# Fitting an antibody to a mixed surface on a PIN domain

This site poses a problem of mixed chemistry. Hydrocarbon side chains, which favor burial, lie among asparagines, acids and exposed backbone, which need polar partners when a binder displaces their water. The target is a PIN domain-containing protein from a Candidatus Lokiarchaeota archaeon, and the binder is an antibody Fv. All structures and binding changes here are computed, and none is confirmed by measurement.

Target sequence: MIILDISSAIHILNGNESLKNVIDKFGADKFGITSPTIFELYHGIYKLRYLKRKIPELNFENLLEDLEDFIKQLHVFSLNERAANLGAKIHMELKGKRQEIDVFDCLIAAIIITNGFKQIITRNQKHFEKIKELVLYTF

Starting Fv: VH: QVQLQQSGDDLVKPGASVKLSCKASGYTLTKYWIDWIKQRPGQGLEWIGRISNDGSKIYYNEIFKGKATLTVDISSSTAYIQLSSLSSEDSAVYFCARLGSGMGGFLYWGQGTSVTVSS VL: DIQMTQSPASLSASVGETVTITCRTSGDDEGELAWYQQKQGKSPQLLVYNEDNLADGVPSRFSGSGSVTQYTLKISSLQPEDFGNYYCQHTYFQLFTFGGGTKVEIK

In silico complex, binder last:
């Protein structure tokens, strides 16, 4: 199981890479996404619609459909109590070492670890390199 | 290897329509979108829109909605742009382009098609 | 729409000089930025993608940098073949926006 983070998912959804090409490149049978990443993806699309009001209605509807189809191709891992606890611990441990990373990145890492996984695809290697339990891939 | 070959230049009358083609080769067509970009003489680049390889999804720049219609013919590996109700503002070079794999940028460009609207 | 402000609109420089071109976004900065060179009568050529990645075959005197709302293309030791037009391009959720362009001339 390899988990896509926010940066890798956004890169695909921008139209810069296809999920099929990512699957072919890494050769893994299963790919997943976490609920904090799903939140950020919907948040980005709704920002285009509600804050800026600059995209056509058809473009907005197409983006939502594309995101739904993208998520359907992935295994979804939700934030639960165990992952929330571990995410808070990771965040405070790194902050205590003056190595603080974003809260959402801590939650993503905690969901991966508590599900017994370790592999993540990210374009923000600096964010996750401080979490020794993870094996980082990029594209 | 990857090539985007565009149709020849056109001279057209105001109020008419024109349909430009972009034939793709040297890659797996089903994986990539084709984008269209306008450049008026002595002016900058304007993104018109993009179409999926099977024609099922289209994104337009709002200012070109109603002016441009994007289509694709999968069997011939050819993308099309139709420009309607032509005026002097539509006189431009029209490029088709494709993103590089994993790139946020257009690595492959057609040679461009010049459309001249005679007034 | 994301608005792109590219500056300067034109500049004059001598061979061997270092020049800098800037693009600013008007809003959200979660997108990706590319740089292009276009010579007179030619199709644009990709120089830099994803802010700071040099496209294959592009000379190392070109470099991209920046993030958030401000991005920079630097051309070190300007060569005769570097004169022409330069464009930035921003991508976010299937929206593509070009900057207004910068003309680099011999002086």
């Amino acid at each position: 199981m390899i988990i896509l983070d926010i940066s890798s998912a956004i890169h695909i959804l921008n139209g810069n890479e296809s999920l099929k090409n990512v699957i072919d490149k890494f050769g893994a049978d299963k790919f997943g996404i976490t609920s904090p990443t799903i939140f950020e993806l919907y948040h980005g699309i709704y920002k285009l619609r509600y804050l800026k009001r600059k995209i056509p209605e058809l473009n907005f509807e197409n983006l939502l459909e594309d995101l739904e189809d993208f998520i359907k191709q992935l295994h979804v891992f939700s934030l639960n109590e165990r992952a929330a606890n571990l995410g808070a611990k990771i965040h405070m441990e790194l902050k205590g070492k003056r190595q603080e990373i974003d809260v959402f990145d801590c939650l993503i890492a905690a969901i991966i670890i508590t599900n017994g996984f370790k592999q993540i695809i990210t374009r923000n290697q600096k964010h996750f390199e401080k979490i020794k339990e993870l094996v980082l891939y990029t594209f | 290897q990857v090539q985007l070959q565009q149709s020849g230049d056109d001279l057209v009358k105001p109020g008419a329509s024109v349909k430009l083609s972009c034939k793709a080769s040297g890659y797996t067509l089903t994986k990539y979108w084709i984008d269209w970009i306008k450049q008026r003489p002595g002016q900058g680049l304007e993104w018109i829109g993009r179409i999926s390889n099977d024609g099922s999804k289209i994104y337009y720049n709002e200012i070109f909605k109603g002016k441009a219609t994007l289509t694709v013919d999968i069997s011939s590996s050819t993308a099309y742009i139709q420009l309607s109700s032509l005026s002097s503002e539509d006189s431009a070079v029209y490029f088709c382009a494709r993103l590089g794999s994993g790139m946020g940028g257009f690595l492959y460009w057609g040679q461009g098609t010049s459309v001249t609207v005679s007034s | 729409d994301i608005q792109m402000t590219q500056s300067p609109a034109s500049l004059s420089a001598s061979v061997g000089e270092t020049v800098t071109i800037t693009c600013r976004t008007s809003g959200d900065d979660e997108g990706e930025l590319a740089w292009y060179q276009q010579k007179q009568g030619k199709s644009p050529q990709l120089l830099v993608y994803n802010e700071d990645n040099l496209a294959d075959g592009v000379p190392s005197r070109f470099s991209g940098s920046g993030s958030v709302t401000q991005y920079t293309l630097k051309i070190s030791s300007l060569q005769p073949e570097d004169f022409g037009n330069y464009y930035c391009q921003h991508t976010y959720f299937q929206l593509f926006t070009f900057g207004g362009g910068t003309k680099v001339e011999i002086k």

Binder residues carry HC (heavy chain) or LC (light chain), and unprefixed residues belong to the target. Numbering is sequential along each chain, not by an antibody scheme. Each mutant is compared with the current lead, initially the starting Fv.

## HC Ile58→His

Does this replacement weaken the interaction? No, it is predicted to be essentially unaffected. This CDR-H2 residue hydrogen-bonds to Asn62 through its backbone, which histidine does equally well. The starting Fv remains the lead.

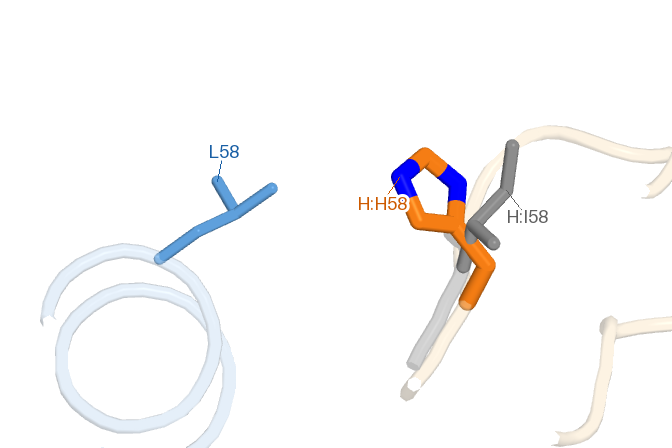
HC Ile58→His near Leu58, with the old side chain gray, the new one orange and target residues blue. Here and below, any dashes link polar atoms that lie close in one sampled model; the text follows the consensus of the predictions, so the two can differ.

## LC Glu32→Tyr + LC Thr91→Ser

Tighter or looser binding after this pair? Tighter, by prediction, and it becomes the current lead. In CDR-L1, LC Glu32 pairs with Arg123 and hydrogen-bonds to His11 and Asn16. Tyrosine instead lies against Ile10, His11 and Asn14 and bonds to the His11 backbone. In CDR-L3, LC Ser91 gains a hydrogen bond to Asn14, which threonine only grazes. Added burial and better polar pairing may both contribute.

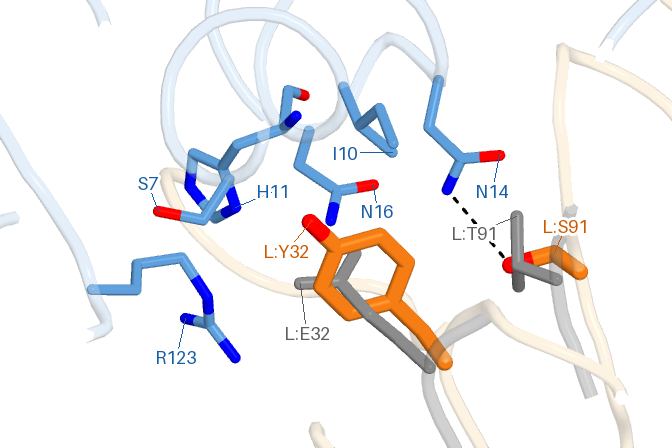
LC Glu32→Tyr + LC Thr91→Ser with Ile10, His11, Asn14, Asn16 and Arg123.

## LC Asp29→Glu + LC Phe93→Tyr

Imagine the current lead with these replacements: how would its affinity compare? The predicted affinity is comparable, so neither is kept. The longer LC Glu29 reaches Lys52 for a salt bridge. LC Tyr93 keeps most of phenylalanine's contacts around Ile45, Leu48 and Leu63, and bonds to the Leu41 backbone. The new bonds may only repay the cost of shedding water.

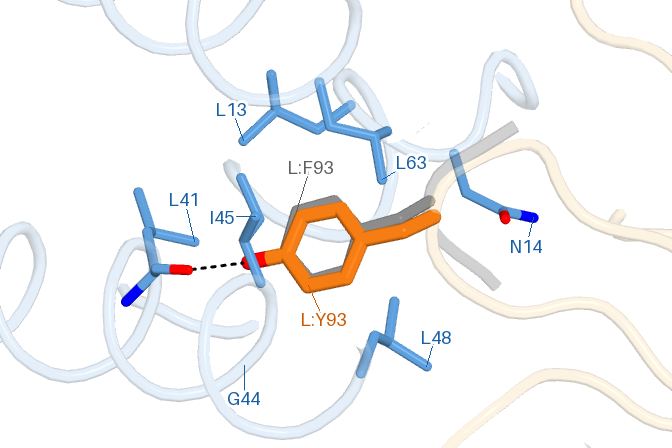
LC Phe93→Tyr among Leu13, Leu41, Ile45, Leu48 and Leu63.

## HC Gly100→Thr + LC Tyr92→Gly + LC Thr97→Ala

Does this mutant retain less affinity than the current lead? Yes, far less in the prediction. Glycine removes the LC Tyr92 ring from Ile10 and Leu48, and the backbone bond to Asn14 disappears too. That is a plausible cause, though not isolated: HC position 100 only brushes Asn16 either way, and LC position 97 has no lasting contact.

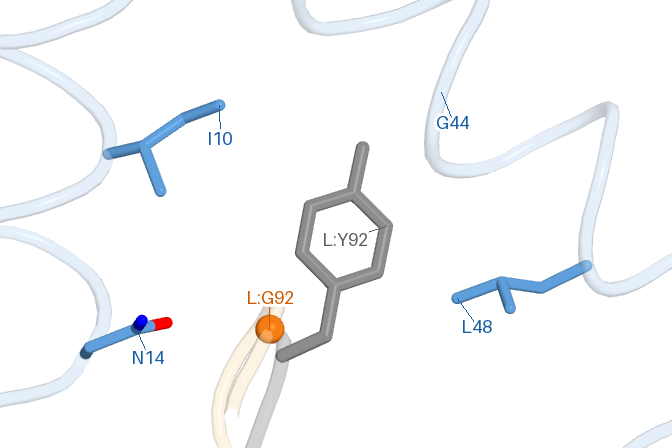
LC Tyr92→Gly beside Ile10, Asn14, Gly44 and Leu48.

## HC Lys57→Asp + HC Tyr59→Trp + HC Gly104→Asp

Do these replacements weaken the interaction? Yes, it is modelled as weaker. HC Lys57 forms salt bridges with Glu65 and Asp66, whereas aspartate brings a like charge close to Asp66. Tryptophan still covers Asn59 and Leu63 but loses the hydrogen bonds of HC Tyr59 to Asp66 and the Asn62 backbone. HC Asp104 hardly reaches the target. The whole pose shifts, making blame hard to divide.

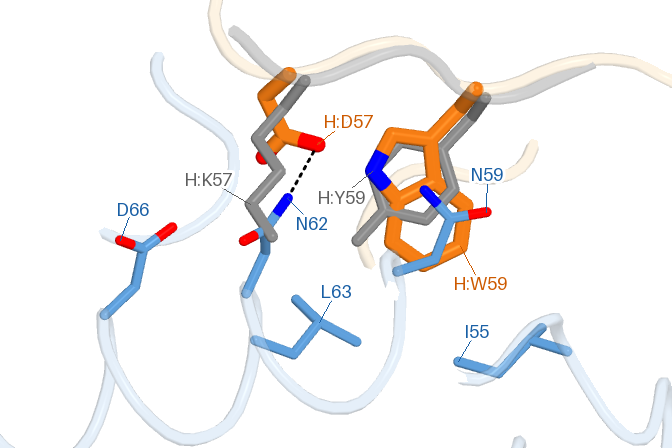
HC Tyr59→Trp + HC Lys57→Asp near Asn62, Leu63 and Asp66, with the old binder laid onto the new pose.

## HC Lys57→Arg

Tighter or looser with arginine here? The prediction is tighter, making this the current lead. Arginine preserves the salt bridges to Glu65 and Asp66, adds Asp69 and rests against Asn62. Its broad, positively charged guanidinium group probably spans these helical acids better than lysine's compact amine.

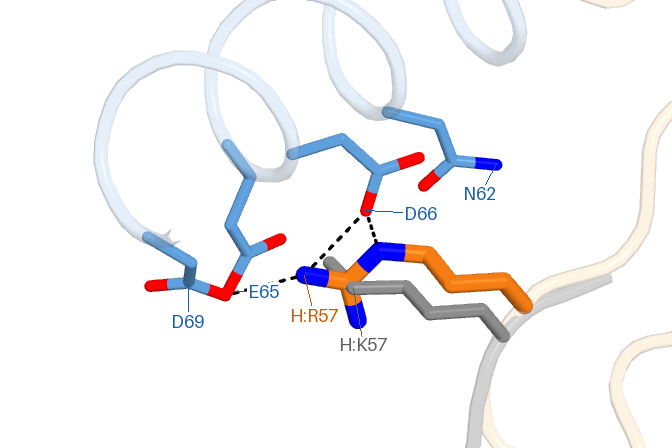
HC Lys57→Arg facing Asn62, Glu65, Asp66 and Asp69.

## HC Arg57→Tyr + LC Glu30→Pro + LC Phe96→Tyr

How would a version with these changes compare? Its expected affinity is much lower. HC Tyr57 covers the same residues and hydrogen-bonds to Asp69, but a neutral ring forfeits the salt bridges, probably a major cost. HC Tyr59 also releases Asp66. LC Pro30 loses glutamate's faint contact with Ile10, and a new bond from LC Tyr96 to the Asn14 backbone does not compensate.

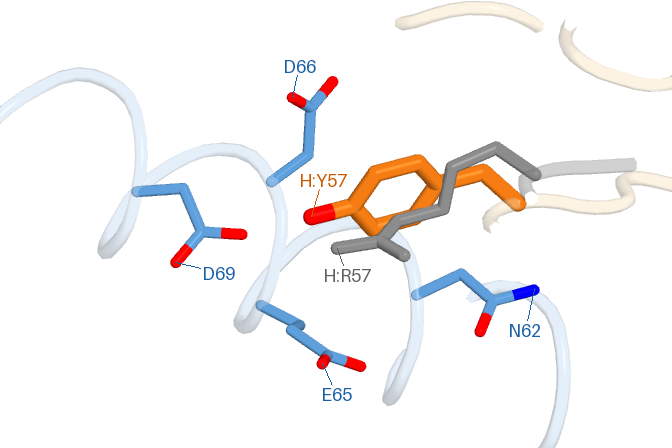
HC Arg57→Tyr against Asn62, Glu65, Asp66 and Asp69.

## HC Ile58→Thr

Does the threonine mutant retain less affinity? No, it is predicted to retain about the same, and the lead stands. The backbone bond to Asn62 persists, as it does with histidine, suggesting that the side chain matters little.

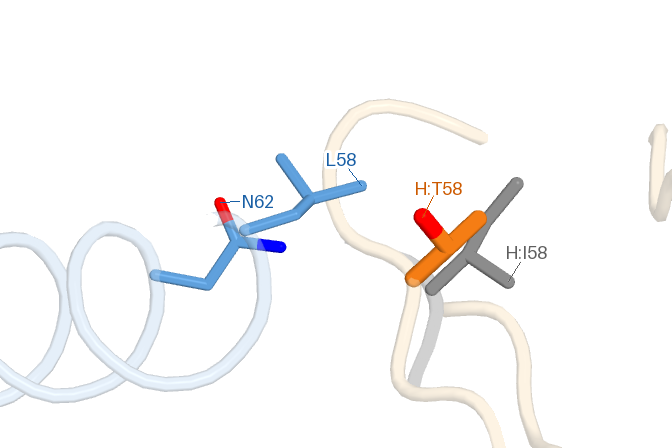
HC Ile58→Thr near Leu58 and Asn62.

## HC Gly104→Ser

Does this replacement weaken the interaction? Yes, the computed weakening is large. Both residues merely graze Asn16, so contacts do not explain it. CDR-H3 may need glycine's small size or backbone freedom, which would also fit the earlier loss in the mutant containing HC Asp104.

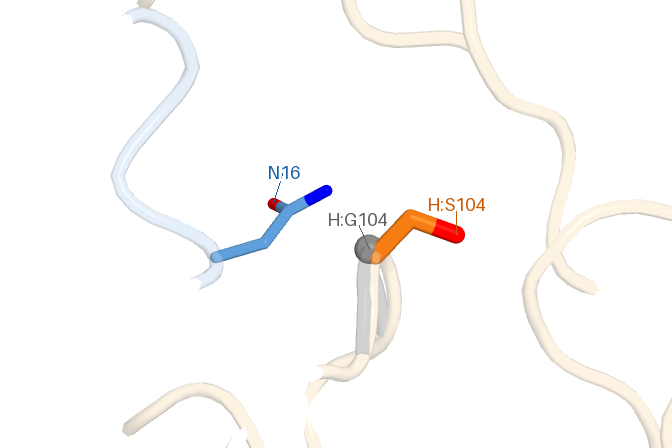
HC Gly104→Ser beside Asn16.

## LC Glu51→Leu + LC Ser91→Asn + LC Leu95→Ile

Tighter or looser after these replacements? Much looser, as modelled. Leucine cannot maintain the salt bridge from LC Glu51, in CDR-L2, to Arg123, and LC Ile95 loses leucine's packing with Ile55. LC Asn91 trades serine's bond for bonds to Asn16 and the Asn14 backbone. Meanwhile LC Tyr32 and LC Gln94 lose their bonds to His11 and Asn14, perhaps because the larger residue disturbs its neighbors.

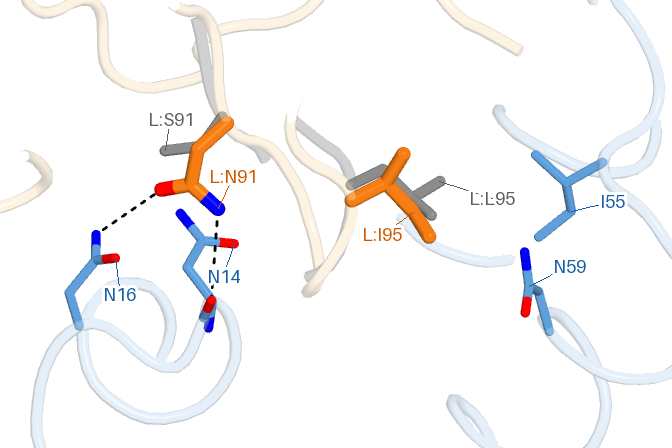
LC Ser91→Asn + LC Leu95→Ile with Asn14, Asn16, Ile55 and Asn59.

## LC Glu51→Asp + LC Ser91→Thr + LC Phe93→Leu

Imagine these changes in the current lead: where would affinity stand? Far lower, according to the prediction. The shorter LC Asp51 misses Arg123 here. Restoring threonine removes the serine bond to Asn14, and LC Tyr32 loosens its hold on His11 and Asn14. LC Leu93 keeps Gly44, Ile45 and Leu48 but covers less of the hydrophobic patch than phenylalanine.

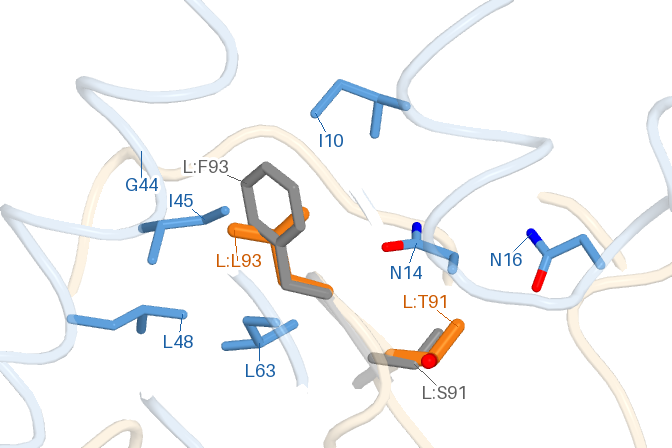
LC Phe93→Leu + LC Ser91→Thr with Asn14, Gly44, Ile45 and Leu48.

## HC Tyr59→Phe + LC Asp28→Asn + LC Leu95→Tyr

Does this mutant retain less affinity? Yes, it is expected to retain much less. HC Phe59 preserves the ring's packing, but without a hydroxyl it loses the bonds to Asp66 and the Asn62 backbone. LC position 28 stays peripheral, while LC Tyr95 adds contacts with Arg53 and Asn59. The missing hydroxyl is a likely culprit, although it is not changed alone.

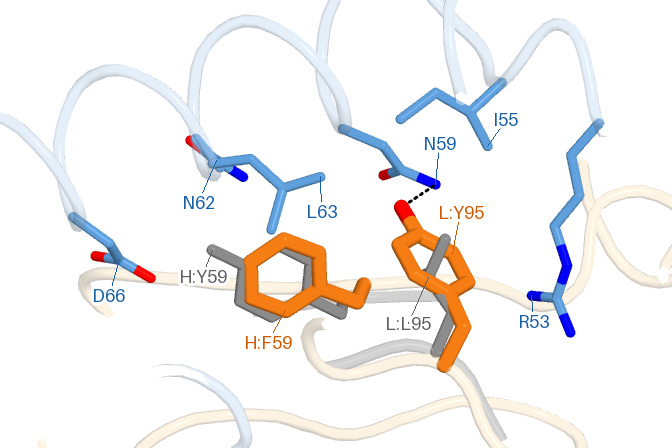
HC Tyr59→Phe + LC Leu95→Tyr near Arg53, Asn59, Asn62 and Asp66.

## LC Glu30→Tyr + LC Glu51→Asp + LC Phe93→Leu

Does this combination weaken the interaction? No, predicted binding is essentially unchanged, and the lead stays. Where glutamate only skims Ile10, LC Tyr30 lies across Ile6, Ser7 and Ile10 and bonds to Glu40. LC Leu93 again covers less than phenylalanine, but LC Asp51 now reaches Arg123. The earlier mutant sharing these last two replacements may therefore suffer from having LC Thr91, lacking LC Tyr30, or both.

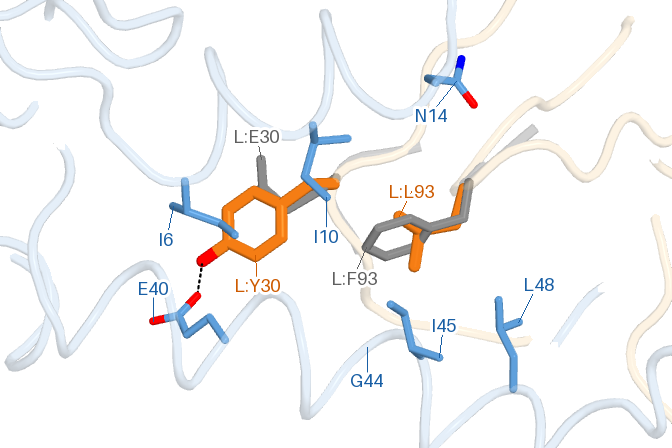
LC Phe93→Leu + LC Glu30→Tyr with Ile6, Ile10, Glu40, Ile45 and Leu48.

## HC Trp33→Tyr + LC Glu30→Tyr + LC Phe93→Leu

Tighter or looser with this set? Tighter in the model, and it becomes the current lead. LC Tyr30 again covers Ile6, Ser7 and Ile10, while LC Leu93 sits against Ile10, Gly44, Ile45 and Leu48. In CDR-H1, HC position 33 exchanges a marginal contact with Gly15 for one with Asp66. Compared with the previous mutant, this one has HC Tyr33 and keeps LC Glu51, and the contacts do not reveal which matters.

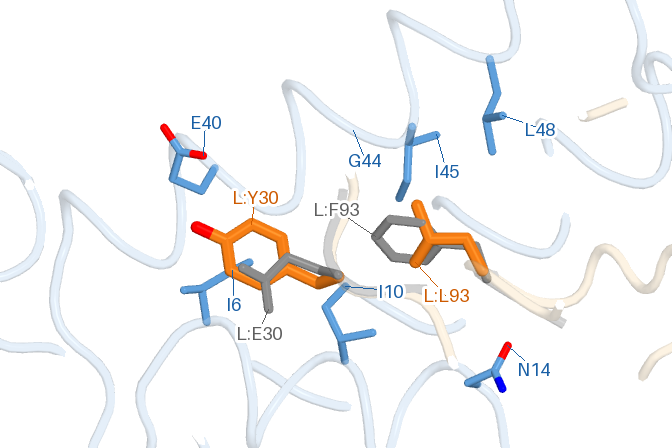
LC Phe93→Leu + LC Glu30→Tyr beside Ile6, Ile10, Gly44, Ile45 and Leu48.

## HC Tyr59→Leu + HC Gly102→His + LC Glu51→Asp

How would affinity compare with these replacements added? It is predicted to be far lower. HC Leu59 still touches Asn59 and Leu63 but gives up Asn62 and Asp66. HC His102 keeps the backbone bond to Asn16 and adds a bond to Glu17, and LC Asp51 holds Arg123. Once more, losing the tyrosine hydroxyl accompanies a setback, although HC Arg50 and LC Tyr32 also lose hydrogen bonds.

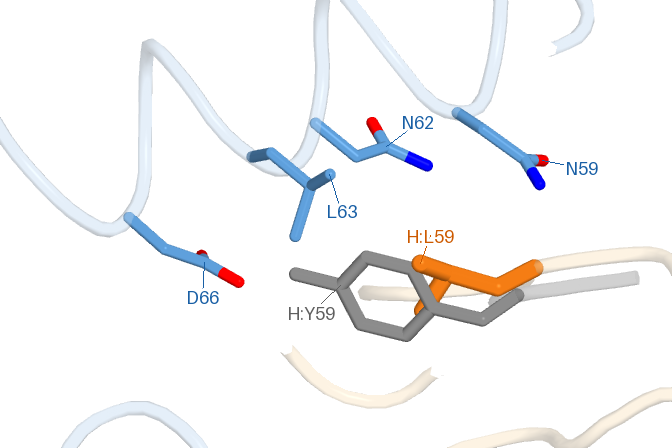
HC Tyr59→Leu near Asn59, Asn62, Leu63 and Asp66.

## HC Met103→Leu

Does the leucine mutant retain less affinity? No, its computed affinity is about the same, and it is not adopted. Either side chain makes only glancing contact with Asn16 from CDR-H3. LC Tyr32 loses contacts with Asn14 and Arg123 at no evident cost.

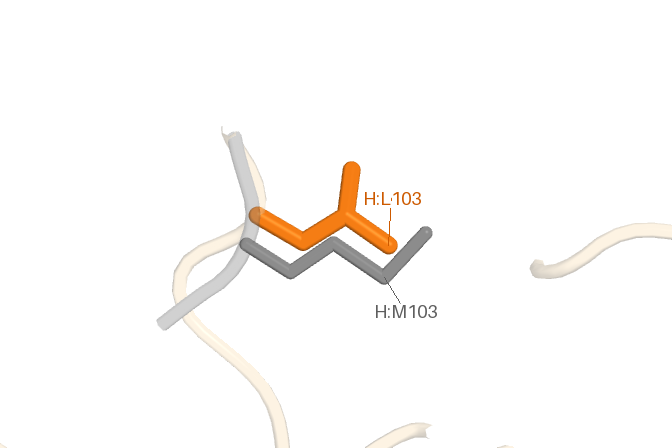
HC Met103→Leu, with no target residue close enough to be drawn.

## HC Arg50→Lys + LC Leu93→Ile

Does this pair weaken the interaction? Yes, the prediction is weaker binding. Lysine loses the hydrogen bond from HC Arg50 to the Asn14 backbone. LC Ile93 keeps its own backbone bond to Asn14 but leaves Ile10, Gly44, Ile45 and Leu48 for Leu63, perhaps because it branches closer to the backbone. Either loss could be responsible.

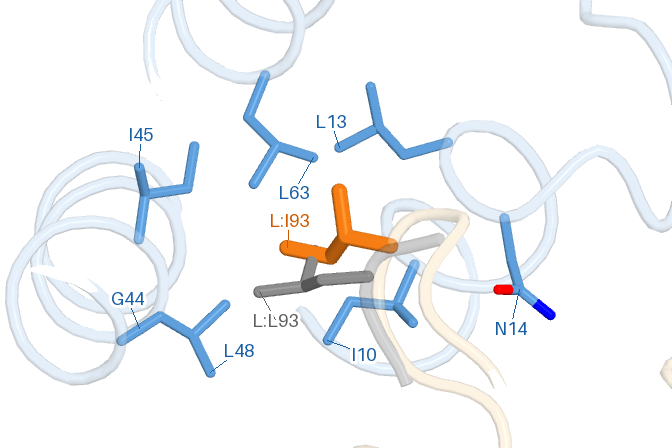
LC Leu93→Ile among Ile10, Gly44, Ile45, Leu48 and Leu63.

## What this target wants from a binder

The best design carries HC Trp33→Tyr + HC Lys57→Arg + LC Glu30→Tyr + LC Glu32→Tyr + LC Thr91→Ser + LC Phe93→Leu. It is predicted to bind far better than the starting Fv, with a confidently modelled interface.

Final Fv: VH: QVQLQQSGDDLVKPGASVKLSCKASGYTLTKYYIDWIKQRPGQGLEWIGRISNDGSRIYYNEIFKGKATLTVDISSSTAYIQLSSLSSEDSAVYFCARLGSGMGGFLYWGQGTSVTVSS VL: DIQMTQSPASLSASVGETVTITCRTSGDDYGYLAWYQQKQGKSPQLLVYNEDNLADGVPSRFSGSGSVTQYTLKISSLQPEDFGNYYCQHSYLQLFTFGGGTKVEIK

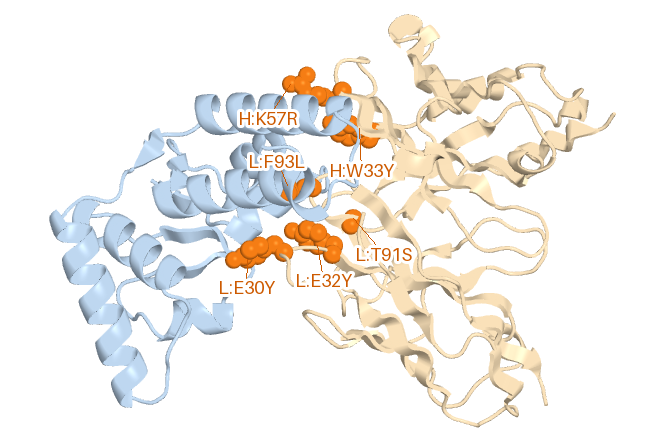
The final complex, with the target pale blue, the binder pale orange and side chains that differ from the start as orange spheres.

At the acidic helix, the predictions favor arginine at HC 57 facing Glu65, Asp66 and Asp69, the one gain traced to a single replacement. Beside it they favor tyrosine at HC 59, offering both a ring and a hydroxyl.

Along the stretch from Ile6 to Asn14, they favor tyrosines at LC 30, 32 and 92, with a small serine at LC 91 and arginine at HC 50 bonding to Asn14. The patch around Ile45 and Leu48 takes leucine or an aromatic ring at LC 93, and Arg123 suits an acid at LC 51. These preferences rest on combined replacements and are less certain.

HC 58 and HC 103 tolerate the alternatives tried. The predictions argue against replacing HC Gly104 and, more tentatively, against removing the positive charge at HC 57, losing the hydroxyl at HC 59, enlarging LC Ser91 or stripping the ring from LC 92.